The target was the Ser/Thr protein kinase RdoA (MazF antagonist) from an unclassified Agrobacterium, possibly just one domain of it.

Target sequence: MLTRMEKHVLRVLREHEAEEEKGYEDAFVVSLAQRGYVATSPYTKHESGFVSRVISITDAGRAALERSVGSPVHKPAVDSGESGDE

Starting minibinder sequence: STEAEEKFEEMKKVLSKESAKELEKRFNKIIDLIKEGGDPKEIREKLRKFMEVMHEKVQKEIKENGKEELKDLKKEVLKQIKLLLVENLEN

Here is the predicted structure of the unmutated complex.
């Protein structure tokens, strides 16, 4: 079960990876990563002393997002398991 | 104005004038790109640079002037940028 905020995070990550500074981690990203819906890279130290990691959506995260939100029925082939909007 | 813009205005009040101006240019570019539905790769690159510059400016203010409130203000600005991204995907 995804909360509203967890859905928001996954929707953003579905469009592009994000970057997160060490010490400013989003609690929703932490929760999603623990559940396997988001992958986090090792932290990288940049020239300025800025330390960050890359956040990306996993295949499990994409599937969980699709189950929790309706998708428009635009596909010609029937795949009844693709979304909850059947 | 968006919540991201409101939180950034709060943050600017605590920053030096020079830091606020530099961060504002980057912030406005990011906000415009998000609202336009701009290239996700460009948004990611600009946001990374914004975070780097903000780290530098915020660390300096905390060290030199004890402005610890900038930690929470920075967190809230970044949170609101993420939320704005979602709002513009739902259109």
């Amino acid at each position: 079960m995804l909360t509203r905020m967890e859905k928001h995070v996954l929707r953003v990550l579905r469009e592009h990876e994000a970057e997160e500074e060490k010490g400013y981690e989003d609690a929703f990203v932490v929760s999603l990563a623990q559940r396997g819906y988001v992958a986090t890279s090792p932290y990288t130290k940049h020239e300025s002393g800025f330390v960050s990691r890359v956040i990306s959506i996993t295949d499990a995260g994409r599937a969980a997002l699709e189950r929790s939100v309706g998708s428009p029925v635009h596909k010609p082939a029937v795949d009844s398991g693709e979304s909850g909007d059947e | 104005s968006t919540e991201a813009e409101e939180k950034f205005e709060e943050m600017k009040k605590v920053l030096s004038k020079e830091s606020a101006k530099e961060l504002e240019k980057r912030f406005n570019k990011i906000i415009d790109l998000i609202k336009e539905g701009g290239d996700p790769k460009e948004i990611r690159e600009k946001l990374r640079k914004f975070m780097e510059v903000m780290h530098e400016k915020v660390q300096k203010e905390i060290k030199e002037n004890g402005k610890e409130e900038l930690k929470d203000l920075k967190k809230e600005v970044l949170k609101q940028i993420k939320l704005l991204l979602v709002e513009n995907l739902e259109n």

All structures and binding outcomes here were computed, not measured.

If the binder's lysine 71 were changed to valine and lysine 74 to serine, binding would probably be severely compromised. Both sat in helix 4, where Lys74 formed a salt bridge with the target's Glu21 and packed against its Tyr24, which Lys71 only grazed. The variant could not be placed reliably on the target, and the starting design remained the baseline.

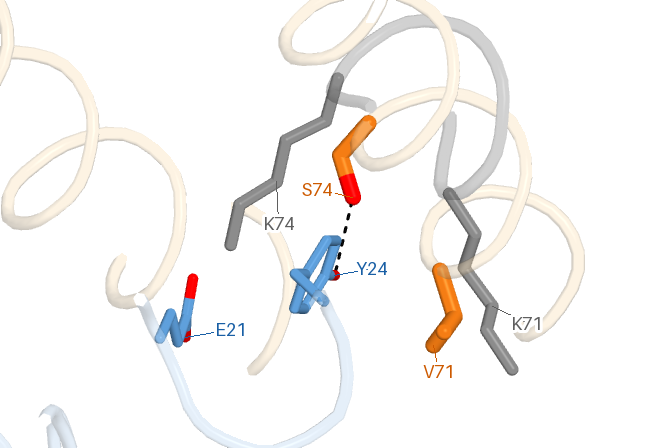
Lysine 71 to valine and lysine 74 to serine, with old side chains in gray, new ones in orange and the target's Glu21 and Tyr24 in blue. Throughout, dashed lines are the polar contacts of just the one model drawn; the text follows the consensus of the predictions, so the two can differ.

When it came to lysine 74 to isoleucine alone, predicted binding got much worse, with no dependable model of the complex. Isoleucine is hydrophobic enough to lie against the target's Tyr24 but cannot pair with its Glu21, suggesting that lysine's reach and charge mattered.

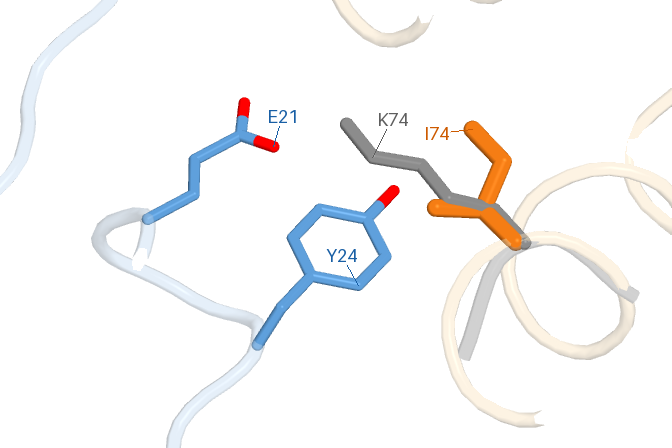
Lysine 74 to isoleucine near the target's Glu21 and Tyr24, with the variant overlaid on the earlier pose.

Lysine 82 to arginine with glutamate 87 to methionine was worth a look, because it improved predicted binding. In helix 4, Lys82 had only brushed the target, whereas the longer arginine made a salt bridge with the target's Asp26. Glu87 had lacked a stable partner, but Met87 packed against the target's Met5, and the binder's Leu89 gained contact with the target's Val12. Either mutation could have helped, and both entered the baseline.

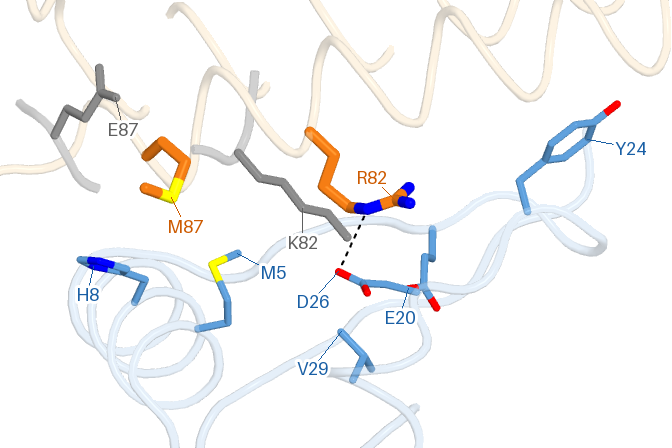
Lysine 82 to arginine and glutamate 87 to methionine, with target residues including Met5, His8 and Asp26.

Glutamate 56 to histidine and leucine 78 to lysine, when placed in the baseline, shifted predicted binding sharply for the worse. Glu56 in helix 3 had rested on the target's Ser48, and Leu78 in helix 4 on its Tyr24. No trustworthy pose emerged. Putting a charge into a hydrophobic contact may have been costly, though the two mutations could not be separated.

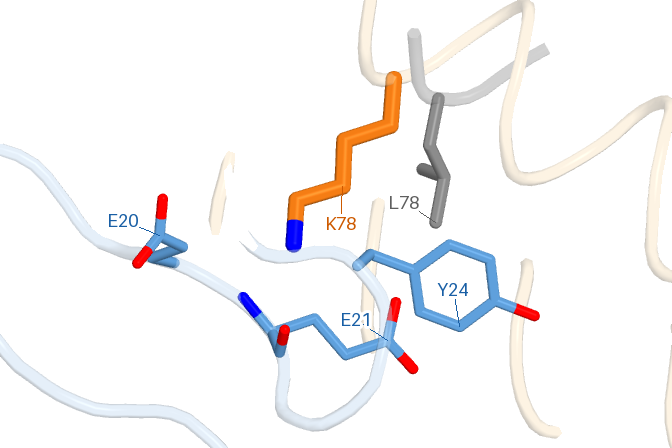
Leucine 78 to lysine beside the target's Glu20, Glu21 and Tyr24.

The variant with leucine 83 to phenylalanine and glutamate 90 to serine, set against the baseline, was a stronger binder in the predictions. Phe83 packed on the target's Met5, which leucine had scarcely reached. Glu90, paired with the target's Arg11 at the start, had by now no lasting contact, while the small serine lay against the target's His8 and hydrogen-bonded to it. Both helix 4 mutations were carried forward.

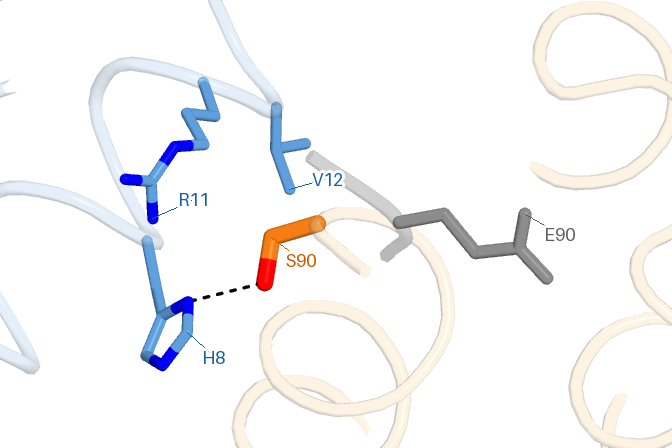
Glutamate 90 to serine near the target's His8, Arg11 and Val12, with the old binder overlaid on the new pose.

If glutamate 52 were changed to aspartate and phenylalanine 83 to lysine, binding would probably be badly compromised. Glu52 in helix 3 had packed on the target's Phe50, and Phe83 on its Met5. Aspartate offers less carbon to lay against a ring, and lysine brings charge to a nonpolar partner. Either might explain why the variant found no convincing placement.

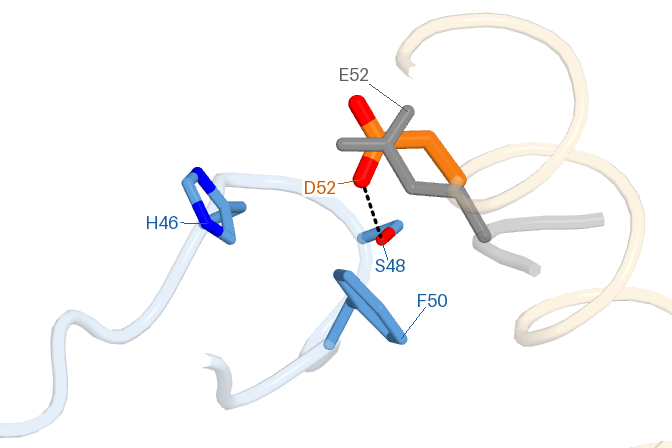
Glutamate 52 to aspartate near the target's His46, Ser48 and Phe50.

As for arginine 82 to glutamine with leucine 85 to alanine, predicted binding got far worse. Neutral Gln82 lost the salt bridge to the target's Asp26 and only skimmed its Ala18 and Glu19, while Ala85 gave up a faint contact with its Val12. The binder's Arg48 and Val86 also stopped packing on the target's His46 and Val9, respectively, hinting at a wider loosening.

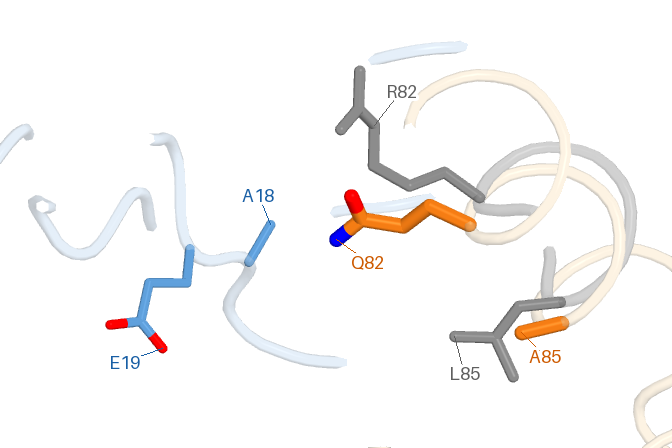
Arginine 82 to glutamine and leucine 85 to alanine near the target's Ala18 and Glu19, with the old binder overlaid on the new pose.

Lysine 75 to arginine with arginine 82 to glutamine deserved a look, because it impaired predicted binding. Arg75 in helix 4 kept lysine's packing on the target's Tyr24 and added a hydrogen bond to the backbone of its Gly23. Gln82, however, held no consistent contact, and the binder's Arg44 stopped packing on the target's Glu17. The new hydrogen bond apparently did not offset the losses.

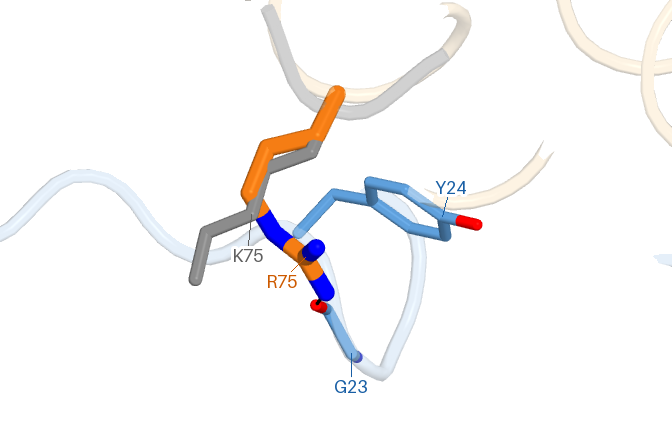
Lysine 75 to arginine beside the target's Gly23 and Tyr24.

Arginine 48 to glutamate, when placed in the baseline, shifted predicted binding very unfavorably. From helix 3, Arg48 had packed on the target's Glu19, His46 and Phe50, with a salt bridge to the first and a hydrogen bond to the second. The reversed charge would be expected to repel Glu19, and no reliable complex was obtained.

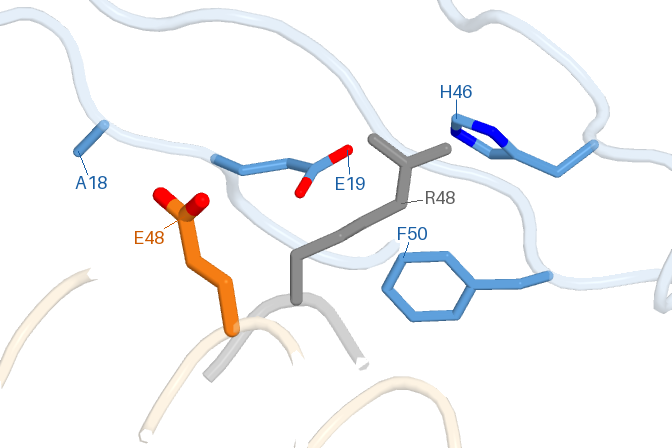
Arginine 48 to glutamate among the target's Ala18, Glu19, His46 and Phe50.

The leucine 78 to valine variant, set against the baseline, was a much weaker binder in the predictions. Valine, one carbon shorter, no longer held contact with the target's Tyr24. The binder's Arg82 also traded its salt bridge with the target's Asp26 for a hydrogen bond to the backbone of Glu19. Hydrophobicity alone seemed insufficient at position 78 without leucine's reach.

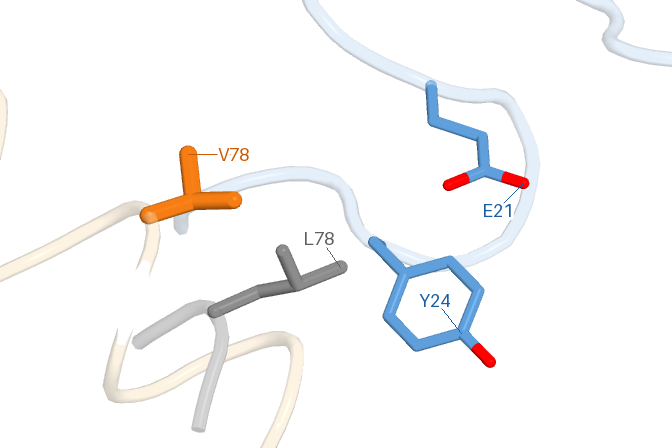
Leucine 78 to valine near the target's Glu21 and Tyr24.

If arginine 48 were changed to glutamine and lysine 74 to arginine, binding would probably be greatly compromised. Both original residues had formed salt bridges, to the target's Glu19 and Glu21 respectively. Glutamine cannot make the first, and arginine keeps the charge for the second but alters its geometry. With no credible pose, their separate effects stayed unknown.

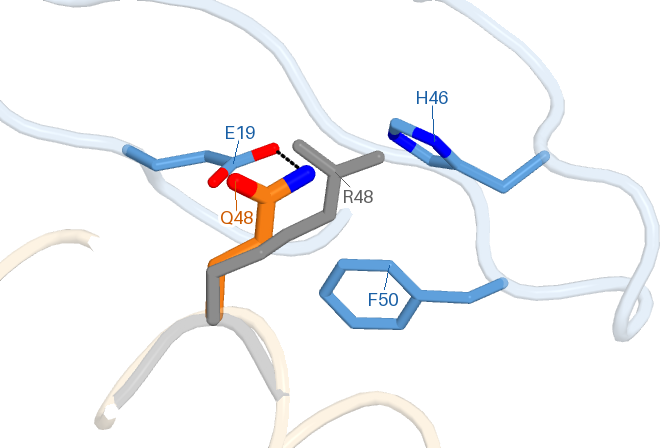
Arginine 48 to glutamine near the target's Glu19, His46 and Phe50.

When it came to glutamate 56 to lysine with arginine 82 to isoleucine, predicted binding got much worse. Lys56 still packed on the target's Ser48, but Ile82 made only glancing contact with its Asp26, and the binder's Arg44 lost its packing on the target's Glu17. The missing salt bridge was a plausible cause, although the charge reversal at 56 may have contributed.

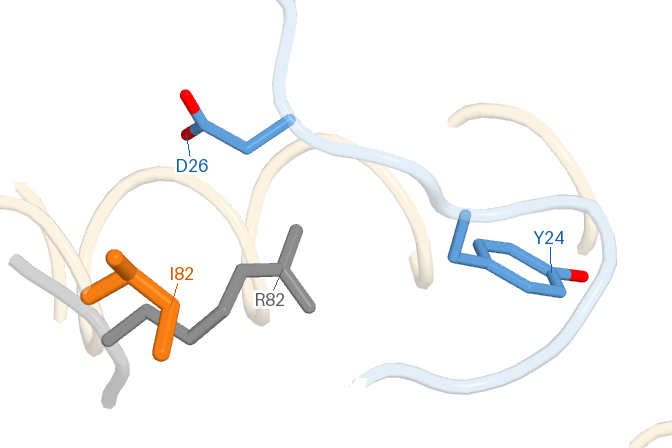
Arginine 82 to isoleucine beside the target's Tyr24 and Asp26.

Valine 86 to tyrosine was worth a look, because it improved predicted binding. In helix 4, valine had packed on the target's His8 and Val9. Tyrosine spanned its Met5, Val9 and Asp26 and hydrogen-bonded to Asp26, so a large ring with a polar tip seemed to suit this mixed surface. The gain came even though the binder's Arg82 lost its salt bridge to Asp26, perhaps because tyrosine supplied another partner for that carboxylate. Tyr86 joined the baseline.

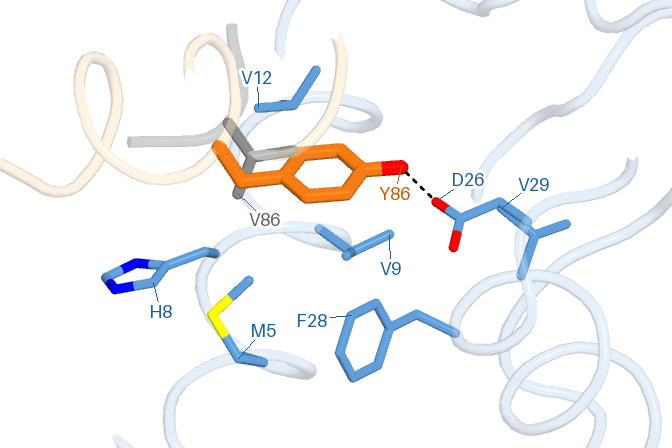
Valine 86 to tyrosine among target residues including Met5, His8, Val9 and Asp26.

Arginine 44 to lysine and serine 90 to glutamate, when placed in the baseline, shifted predicted binding unfavorably. Arg44 in helix 3 had packed on the target's Glu17, while lysine barely reached that residue or His16, and the binder's Lys41 lost contact with the target's His16. Glu90 kept serine's packing on the target's His8 and added a hydrogen bond. The lost contacts therefore pointed toward position 44, though neither mutation was tested alone.

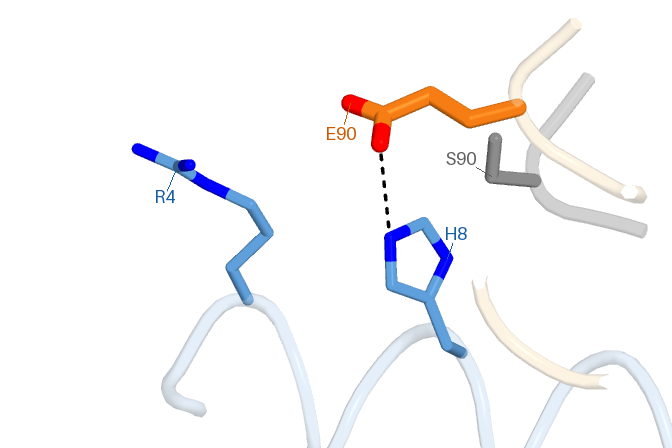
Serine 90 to glutamate near the target's Arg4 and His8.

The phenylalanine 83 to leucine variant, set against the baseline, was a roughly equivalent binder in the predictions. Leucine packed on the target's Met5, as phenylalanine had, and also on its Phe28, while the binder's Ser90 lost its packing on the target's His8. An aromatic ring thus appeared unnecessary here. The baseline kept Phe83.

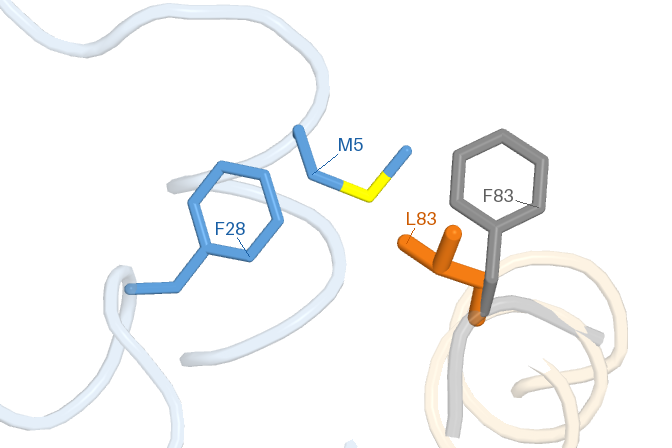
Phenylalanine 83 to leucine beside the target's Met5 and Phe28.

If proline 40 were changed to leucine and lysine 71 to isoleucine, binding would probably be improved. In helix 3, proline had packed only on the target's His16, whereas leucine covered its Glu15 too. The binder's Arg44 gained packing on the target's His16 and Ala18, and Arg82 regained its salt bridge to Asp26. Ile71, like lysine, only grazed the target's Tyr24. The contacts hinted at Leu40 as the contributor without isolating it, and both mutations were kept.

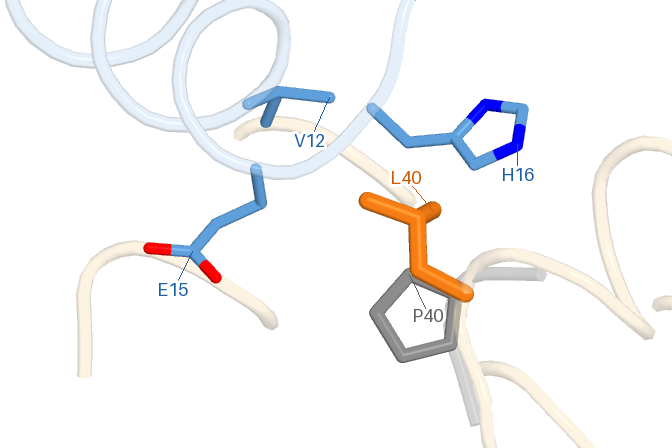
Proline 40 to leucine near the target's Val12, Glu15 and His16.

As for lysine 74 to histidine with lysine 79 to leucine, predicted binding got far worse. His74 still packed on the target's Tyr24 and hydrogen-bonded to both it and Glu21, but the salt bridge was gone. Leu79 in helix 4 just brushed the target's Asp26, where lysine had made no regular contact, and the binder's Leu40 slipped off the target's His16. Hydrogen bonds from a shorter, mostly neutral side chain seemed a poor substitute for the ion pair, though Leu79 may have shared the blame.

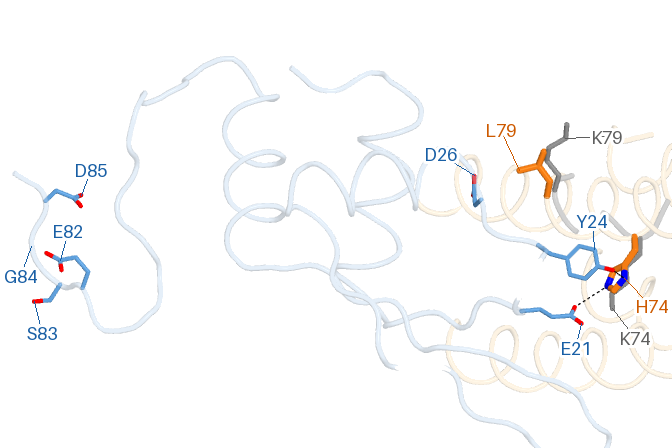
Lysine 74 to histidine and lysine 79 to leucine, with target residues including Glu21, Tyr24 and Asp26.

The best design overall carried Leu40, Ile71, Arg82, Phe83, Tyr86, Met87 and Ser90. It was predicted to bind far better than the start, with a confidently modelled interface.

Final sequence: STEAEEKFEEMKKVLSKESAKELEKRFNKIIDLIKEGGDLKEIREKLRKFMEVMHEKVQKEIKENGKEELIDLKKEVLKQIRFLLYMNLSN

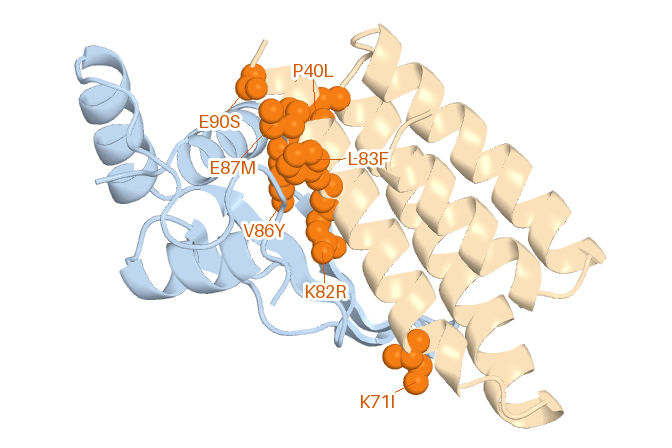
The final complex, with the target in pale blue, the binder in pale orange and side chains that differ from the start as orange spheres.

Taken together, the predictions favored long, positively charged binder side chains facing the target's acidic residues: Arg48 at Glu19, Lys74 at Glu21 and Arg82 at Asp26. They also favored keeping the target's aromatic rings covered, with binder Leu78 and Lys75 on Tyr24, and binder Met51, Glu52 and His55 on Phe50, although positions 51 and 55 were never varied.

The improved designs extended this core at its edges. The target's helical patch of Met5, His8, Val9 and Val12 suited hydrophobic bulk from the binder: phenylalanine or leucine at 83, methionine at 87 and especially tyrosine at 86, which also hydrogen-bonded to the target's Asp26. Binder Ser90 fitted against the target's His8, while binder Leu40 and Arg44 covered the target's stretch from Glu15 to Ala18.

The predictions argued most clearly against reversing the charge at binder position 48, removing it at 74 and shortening Leu78. On the less certain evidence of paired mutations, they also discouraged replacing Arg44 or Arg82 and putting lysine into the hydrophobic contacts at 78 or 83.